The target is a bacterial gamma carbonic anhydrase family protein.

Target sequence: MIRPFGGKTPQLGDGVFVAPSASVIGDVAIGARSTIWYGAVLRGDVESIRIGSETSIQDNTVIHVDSSGFSTVVGDRVTVGHSVVLHGCRIGDDALIGIGSIVLNGAEVGDGAMVGAGSLVTSGTKIPAGMLAIGSPARVKRALTDEEKRHVQEGVERYVRLGRRAPTHSSRARARKSSPS

Starting minibinder, 72 residues: GRVFTKADAEFFEEFNAELKDVNPELAEKMQRFHDRNGGIDADDILVFLALNQDMDAFELFLRVRREFLARQ

The predicted pose of the binder on its target:
């Protein structure tokens, strides 16, 4: 559900998909063609949340903020995998945050960087652009290969297409359409 | 490059065998990823799982990895 908080109402760009079970609350801005998937929670109550264009926030991911200026900023064409926690951090354009990862206050994930599945990016950690970081705590391992960068971009494009085909918000099924799934 | 050890190869074979039992399509995809890269270590598998966004496979990885390391 999309709800105001403290006089701030979420702002959605053109073609944004928000799943019925997602919660988008307060001072949240989401860029064009981005997608917010089932069970995700974006709560911009004490600071802002800014999501770029063509970015996916996938199932059961939680995005929150913290006092003392810890807004959360996620760039354009970012893949935020299932069951991620982004808390008061900055994610650059074209990055991928692997499933099950946690990214804490003041952490920065550079443009085109990747966080591997199940990683903990601790407070204030800086992951350089184009680099892979993995672990709990996450450590930089190597640069991404060209093939890995290509796979990330293919995933971005796929989620944009999925968002155009996903059911729009509806509290009732007035008309049912049979289609292959 | 990367140092690819005998233990890395053994872990890959063990994990891929387990994955094949529950998700044969993803296991085949991981085998192709392995082959294109001349072998993959545990970190590379975490990249593969991040790219494919499969939570069940990730849970399986955690169990198989824990058991593998306990036998070292």
């Amino acid at each position: 559900m999309i709800r105001p908080f403290g006089g701030k109402t979420p702002q959605l760009g053109d073609g944004v998909f928000v799943a019925p079970s997602a919660s988008v609350i307060g001072d949240v801005a989401i860029g064009a063609r981005s997608t917010i998937w089932y069970g995700a929670v974006l709560r911009g109550d004490v600071e802002s949340i800014r999501i770029g264009s063509e970015t996916s926030i996938q199932d059961n991911t939680v995005i929150h903020v913290d006092s003392s200026g810890f807004s959360t900023v996620v760039g354009d064409r970012v893949t935020v995998g299932h069951s991620v926690v982004l808390h008061g951090c900055r994610i650059g354009d074209d990055a991928l945050i692997g499933i099950g990862s946690i990214v804490l206050n003041g952490a920065e994930v550079g443009d085109g960087a990747m966080v591997g599945a199940g990683s903990l990016v601790t407070s204030g950690t800086k992951i350089p652009a184009g680099m892979l970081a993995i672990g709990s705590p996450a450590r930089v391992k190597r640069a991404l290969t060209d093939e890995e960068k290509r796979h990330v971009q293919e995933g971005v494009e796929r989620y944009v297409r999925l968002g155009r085909r996903a059911p729009t918000h509806s509290s009732r099924a007035r008309a049912r359409k049979s289609s292959p799934s | 490059g990367r140092v690819f050890t005998k233990a890395d190869a053994e872990f890959f074979e063990e994990f891929n065998a387990e994955l094949k039992d529950v998700n044969p399509e993803l296991a085949e995809k991981m085998q192709r990823f392995h082959d294109r890269n001349g072998g993959i270590d545990a970190d590379d598998i975490l990249v593969f799982l991040a790219l494919n966004q499969d939570m069940d496979a990730f849970e399986l990885f955690l169990r198989v990895r824990r058991e593998f390391l306990a036998r070292q």

All structures and binding outcomes here come from computed models of the complex, and none is measured.

Round 1 makes two substitutions in the binder's helix 3, A42E and F48L. Neither original residue has a steady contact with the target. The variant is predicted to perform better than the starting design. The new residues make no steady contact either. Elsewhere, binder Q53 trades its hydrogen bond to target Q58 for one to the backbone of target I99, and binder D44 loses its salt bridge with target R142. These changes do not clearly explain the gain, and neither substitution can be credited alone. Both enter the working design.

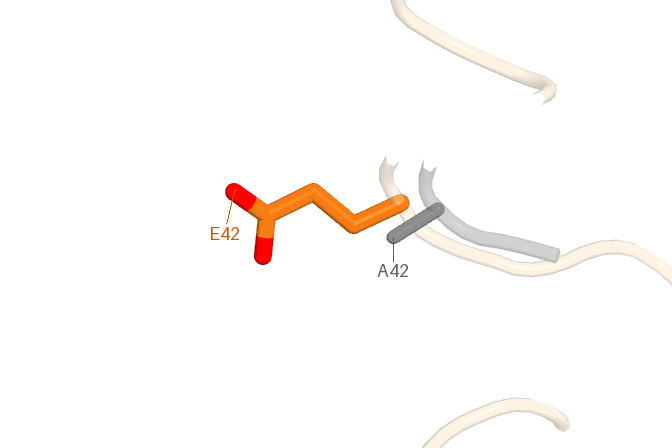
Close-up of A42E, with the old side chain gray and the new one orange; target residues, blue in close-ups, are too distant to be drawn here. Here and below, any dashes link polar atoms that lie close in one sampled model; the text follows the consensus of the predictions, so the two can differ.

Round 2 combines V47G and A50S in helix 3. V47 rests against target L132, and A50 against target G116 and A117. Predicted binding is severely impaired, and the pair is dropped. G47 only grazes the target. S50 hydrogen-bonds to the backbone of target A117, while binder L46 loses both its backbone hydrogen bond and its packing there. Removing valine probably costs hydrophobic contact and helix stability, and serine may disturb the backbone pairing, but the effects cannot be separated.

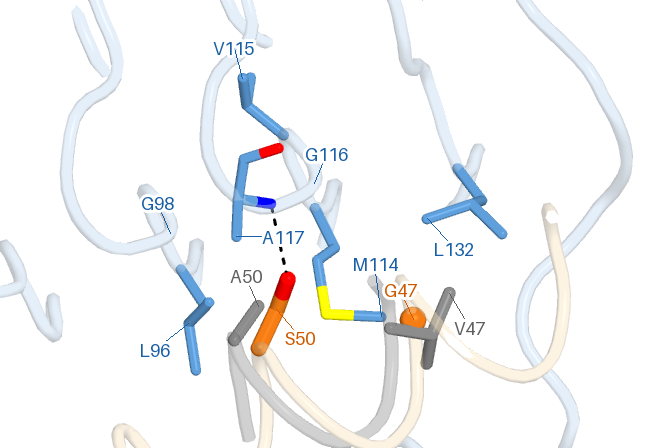
A50S and V47G with target L96, G98, M114, V115, G116, A117 and L132.

Round 3 tries K20E in helix 1, where the lysine has no lasting target contact. The swap is expected to leave binding about as strong as before. E20 makes no steady contact either, which probably explains why reversing the charge matters little. The working design keeps K20.

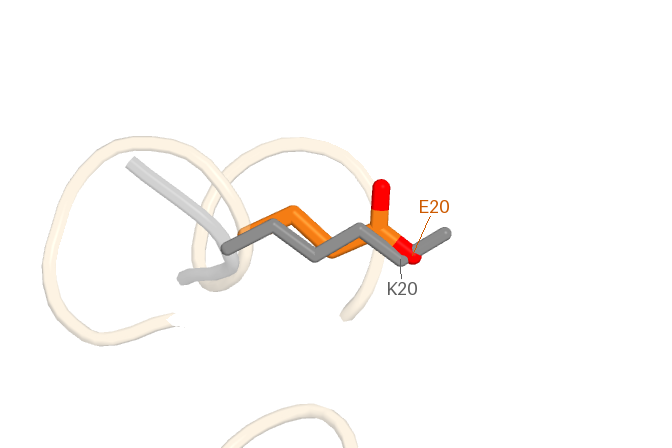
K20E, with no target residue near enough to draw.

Round 4 pairs D43W with A50T in helix 3. D43 lies against target I134 and forms a salt bridge with target K141, while A50 touches target G116 and A117. The prediction classes this mutant as strongly affinity-reducing, so it is set aside. W43 touches I134 and K141 but cannot form the salt bridge. T50 meets target M114 and G116 and hydrogen-bonds to the A117 backbone, and binder L46 again loses its hold on A117. Either the missing charge pair or the disturbed backbone contact could be responsible.

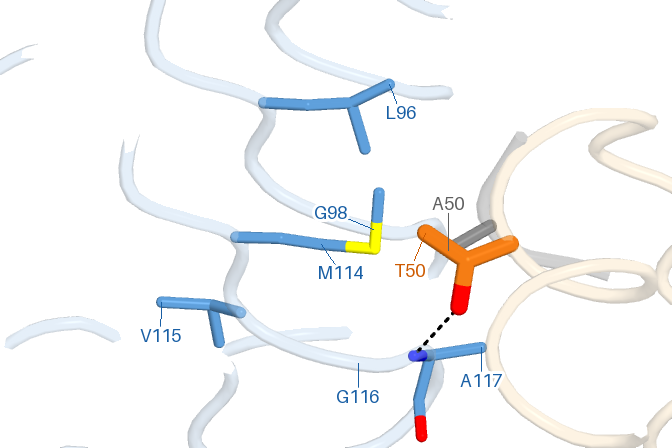
A50T with target L96, G98, M114, V115, G116 and A117.

Round 5 tests L51F in helix 3, where the leucine sits against target M114 and H151. Relative to the working design, the variant is predicted to bind worse. F51 keeps those partners and adds target L96, E148 and V152, but binder Q53 loses its hydrogen bond to the backbone of target I99. The rigid ring may gain its contacts at the expense of the neighboring fit. L51 stays.

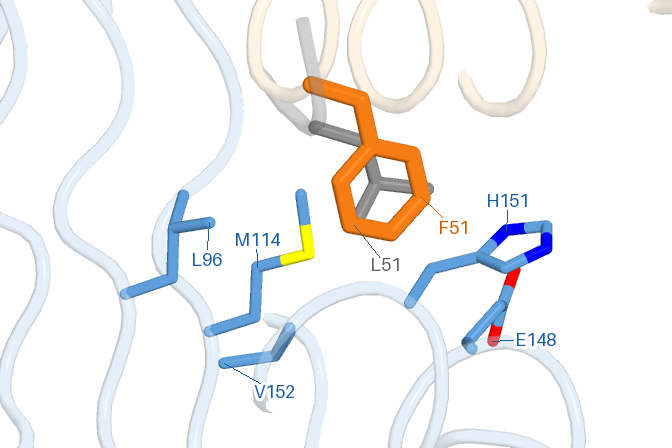
L51F among target L96, M114, E148, H151 and V152.

Round 6 introduces D43V and A50M, replacing the aspartate that pairs with target K141 and the alanine that lies on target G116 and A117. In the models, the pair appears to compromise binding severely and is not kept. The binder cannot be placed reliably, so there are no new contacts to read. A lost salt bridge and crowding by the longer methionine are both plausible causes.

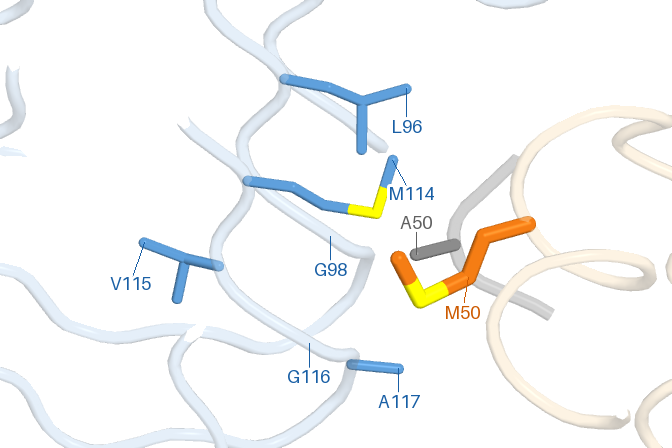
A50M with target L96, G98, M114, V115, G116 and A117.

Round 7 makes A50E alone, at the alanine facing target G116 and A117. The variant is predicted to perform far worse than the working design, and it yields no dependable binding geometry. A likely reason is that glutamate brings both length and an uncompensated charge into a close-fitting patch of backbone and nonpolar side chains. A50 is retained.

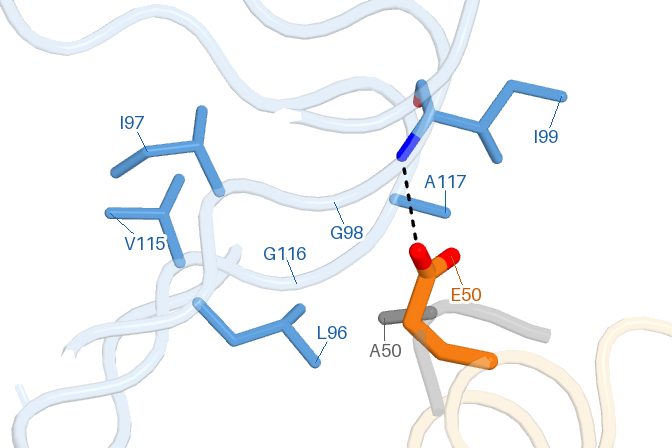
A50E with target L96, I97, G98, I99, V115, G116 and A117.

Round 8 combines R36L in helix 2 with F58V in helix 4. R36 forms a salt bridge with target E147, and F58 covers target I99, A117 and G118. Modelled binding is greatly impaired, and neither substitution is kept. The complex is too uncertain for contacts to be assigned. Leucine cannot supply the charge pair and valine offers much less surface than an aromatic ring, so either may contribute.

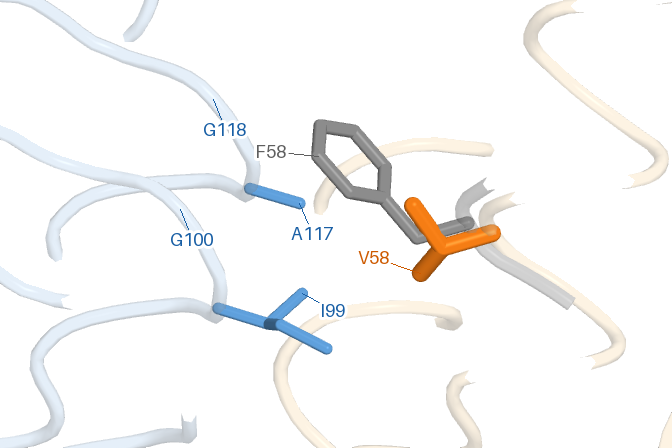
F58V with target I99, G100, A117 and G118.

Round 9 tries A50Y, again replacing the methyl group that meets target G116 and A117. Swapping in tyrosine is expected to give a weaker binder, so A50 stays. The binder shifts on the target, with Y50 contacting target L96, G98, I99 and M114 and hydrogen-bonding to the I99 backbone. The backbone hydrogen bonds from binder L46 to target A117 and binder Q53 to target H82 disappear. The ring seems to fit only by displacing the binder. Its new contacts may partly compensate, since it costs less than the smaller glutamate.

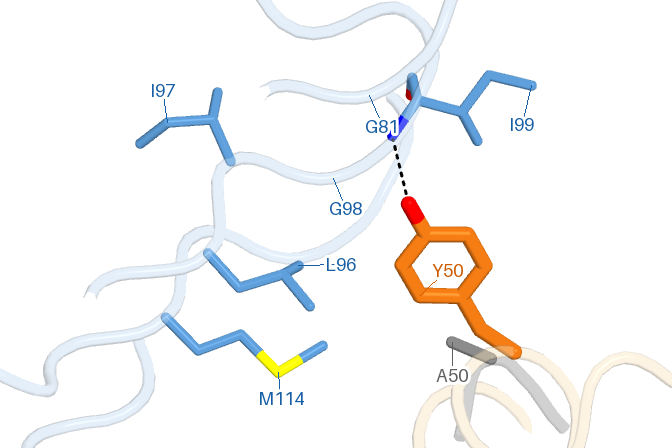
A50Y, with the old binder laid onto the new pose, beside target G81, L96, I97, G98, I99 and M114.

Round 10 pairs L51M with Q53L. L51 touches target M114 and H151. Q53, in the loop after helix 3, lies against target I99, hydrogen-bonds to the backbone of target I97 and I99, and has a backbone hydrogen bond with target H82. The mutant is computed to be affinity-reducing and is dropped. M51 contacts target M114 and E148 but no longer H151. L53 contacts target Q58, I99 and Y159 without the glutamine's hydrogen bonds. The altered fit at either position could account for the decline.

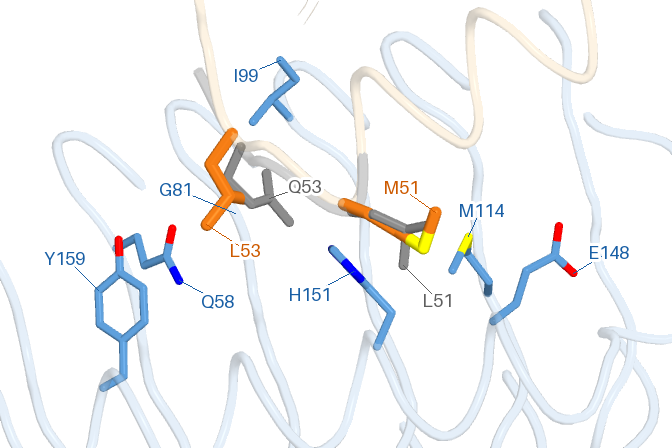
Q53L and L51M with target Q58, G81, I99, M114, E148, H151 and Y159.

Round 11 tests Q53W alone, replacing the glutamine that links to target H82, I97 and I99. Relative to the working design, it is predicted to bind far worse. W53 lies against target Q58, T79, I99 and Y159, and the hydrogen bonds are gone. The bulky indole may be hard to accommodate where this loop meets the target, despite its wider reach. The substitution is not kept.

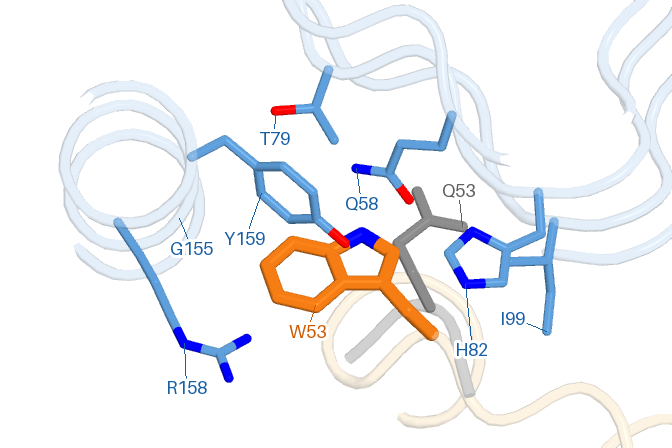
Q53W with target Q58, T79, H82, I99, G155, R158 and Y159.

Round 12 makes E13Q and F58Y. E13, in helix 1, has no steady target contact, while F58 rests on target I99, A117 and G118. In the prediction, the pair appears to boost binding, and both join the working design. Q13 also makes no steady contact, Y58 keeps the phenylalanine's partners, and binder M55 loses its contact with target H82. Position 58 is the one at the interface, but the contacts do not explain the gain, and this round does not separate the substitutions.

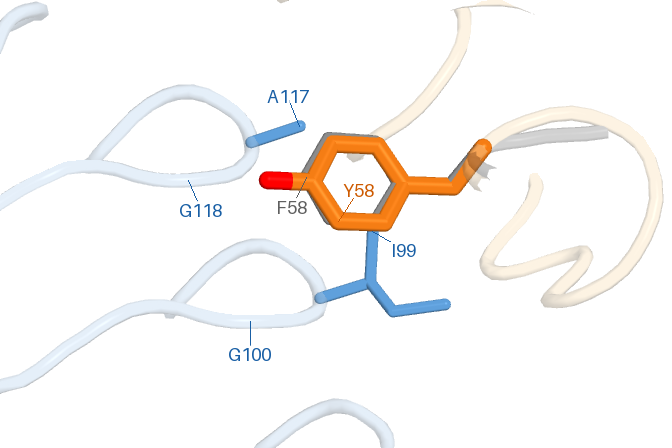
F58Y with target I99, G100, A117 and G118.

Round 13 tries Q53P. In the current model, Q53 touches target G81 and I99 and makes its hydrogen bonds with target H82, I97 and I99. The variant is predicted to perform better than the working design and replaces it. P53 simply rests against H82, so those hydrogen bonds are evidently dispensable. Proline is compact and restricts the backbone, and it may hold the loop in a suitable shape without the bulk of leucine or tryptophan.

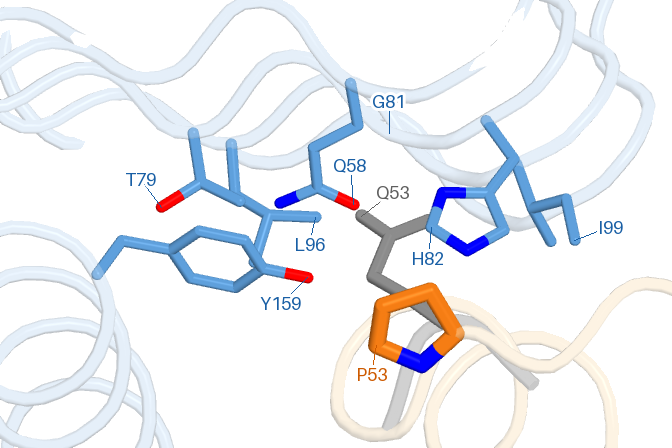
Q53P with target Q58, T79, G81, H82, L96, I99 and Y159.

Round 14 tests the reversion Y58F, with Y58 now covering target I99, G100, A117 and G118. Predicted binding is impaired, and Y58 stays. F58 touches the same residues, so the contacts do not explain the difference. Because only the hydroxyl is removed, the result supports tyrosine as a contributor to the gain in round 12.

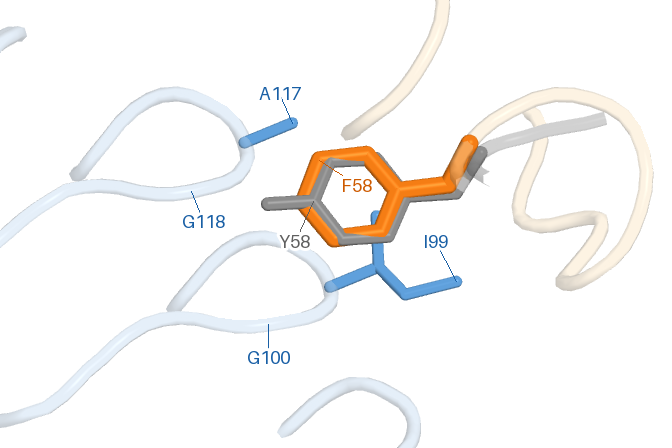
Y58F with target I99, G100, A117 and G118.

Round 15 introduces L51K. The leucine sits against target M114 and H151 and has a backbone hydrogen bond with H151. The swap is expected to leave a far weaker binder, and it is rejected. No reliable placement on the target emerges. Lysine probably pays a heavy price for shedding water at a site that suits a nonpolar side chain.

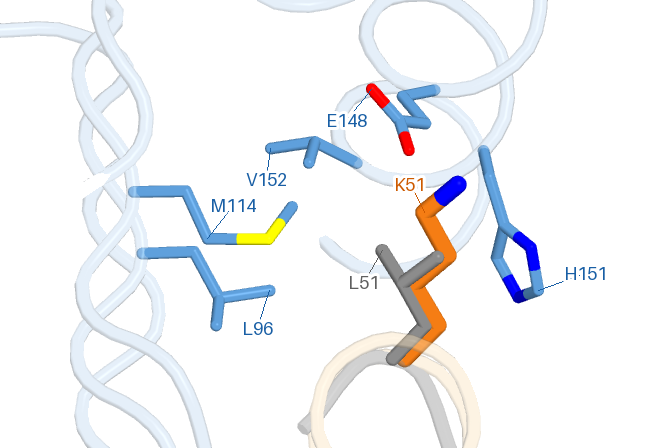
L51K, laid onto the earlier design's pose, with target L96, M114, E148, H151 and V152.

Round 16 combines L49Y and P53T. L49, in helix 3, only brushes target I99 and A117, and P53 rests on target H82. The prediction classes the mutant as strongly affinity-reducing, and the working design is unchanged. The modelled arrangement is too uncertain to interpret. Threonine may loosen the loop, or tyrosine may crowd the interface, but neither is tested alone.

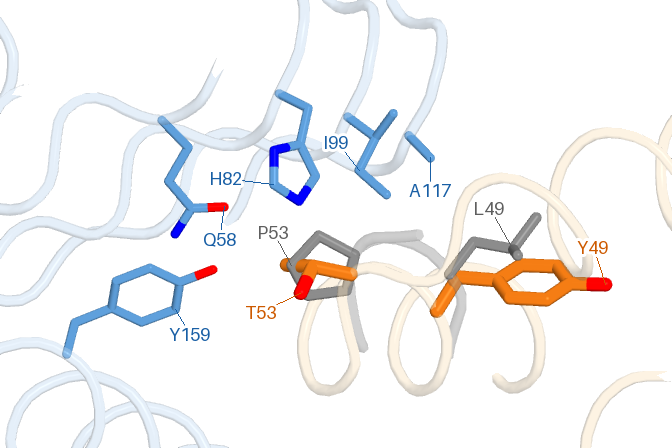
P53T and L49Y with target Q58, H82, I99, A117 and Y159.

Round 17 makes R36T and D43F. R36 pairs with target E147, while D43 pairs with target K141 and touches target I134. Relative to the working design, the variant is predicted to bind far worse and is dropped. T36 has no steady target contact, and F43 lies against target L132, I134 and K141. The added nonpolar contact apparently cannot make up for the lost salt bridges, though each substitution's share is unknown.

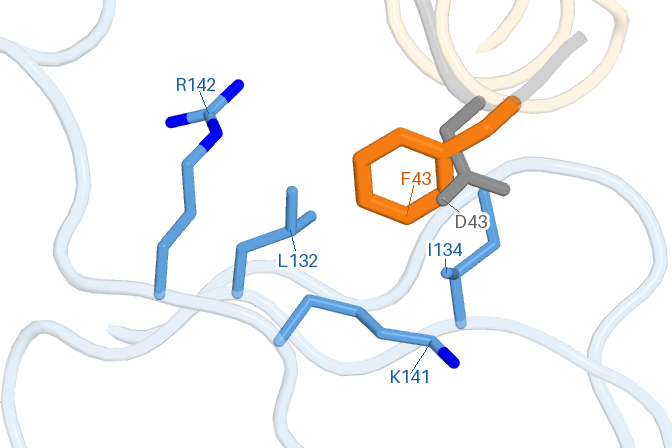
D43F with target L132, I134, K141 and R142.

The best design overall is the one from round 13, carrying E13Q, A42E, F48L, Q53P and F58Y. It is predicted to bind far better than the starting design, and its interface is modelled with confidence.

Final sequence: GRVFTKADAEFFQEFNAELKDVNPELAEKMQRFHDRNGGIDEDDILVLLALNPDMDAYELFLRVRREFLARQ

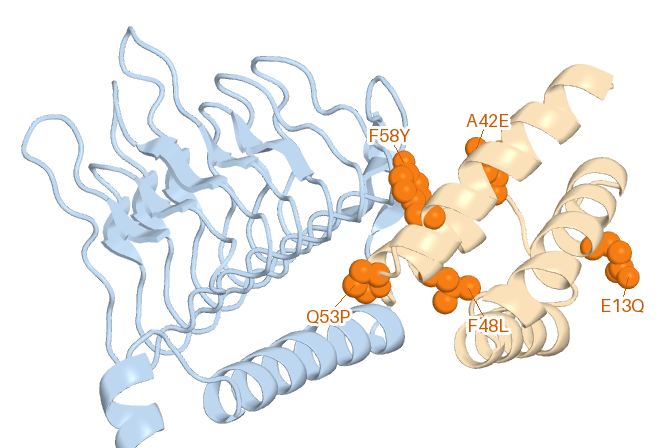
The whole final complex, with the target pale blue, the binder pale orange and the side chains that differ from the start as orange spheres.

The predictions favor a binder whose helix 3 fits closely against the target from M114 to A117. Binder L46 makes a backbone hydrogen bond with target A117 and touches target I134, binder V47 meets target M114 and L132, and binder L51 meets target M114 and H151. Moderate aliphatic side chains suit this face, with leucine preferred over phenylalanine or lysine at position 51. Position 50 favors alanine against target G116, and every variant that replaces it fares worse.

Beyond that helix, the models favor proline at binder position 53 against target H82, and tyrosine at 58 over target I99, G100, A117 and G118. Binder M55 also touches target H82 and I99, but is never varied. The salt bridges from binder R36 to target E147 and binder D43 to target K141 look worth keeping, although that evidence comes only from paired substitutions. The predictions argue against charge at 50 or 51, large rings at 50, 51 or 53, and, less certainly, shrinking 47 or 58. On this target, a side chain that touches more residues does not necessarily improve predicted binding.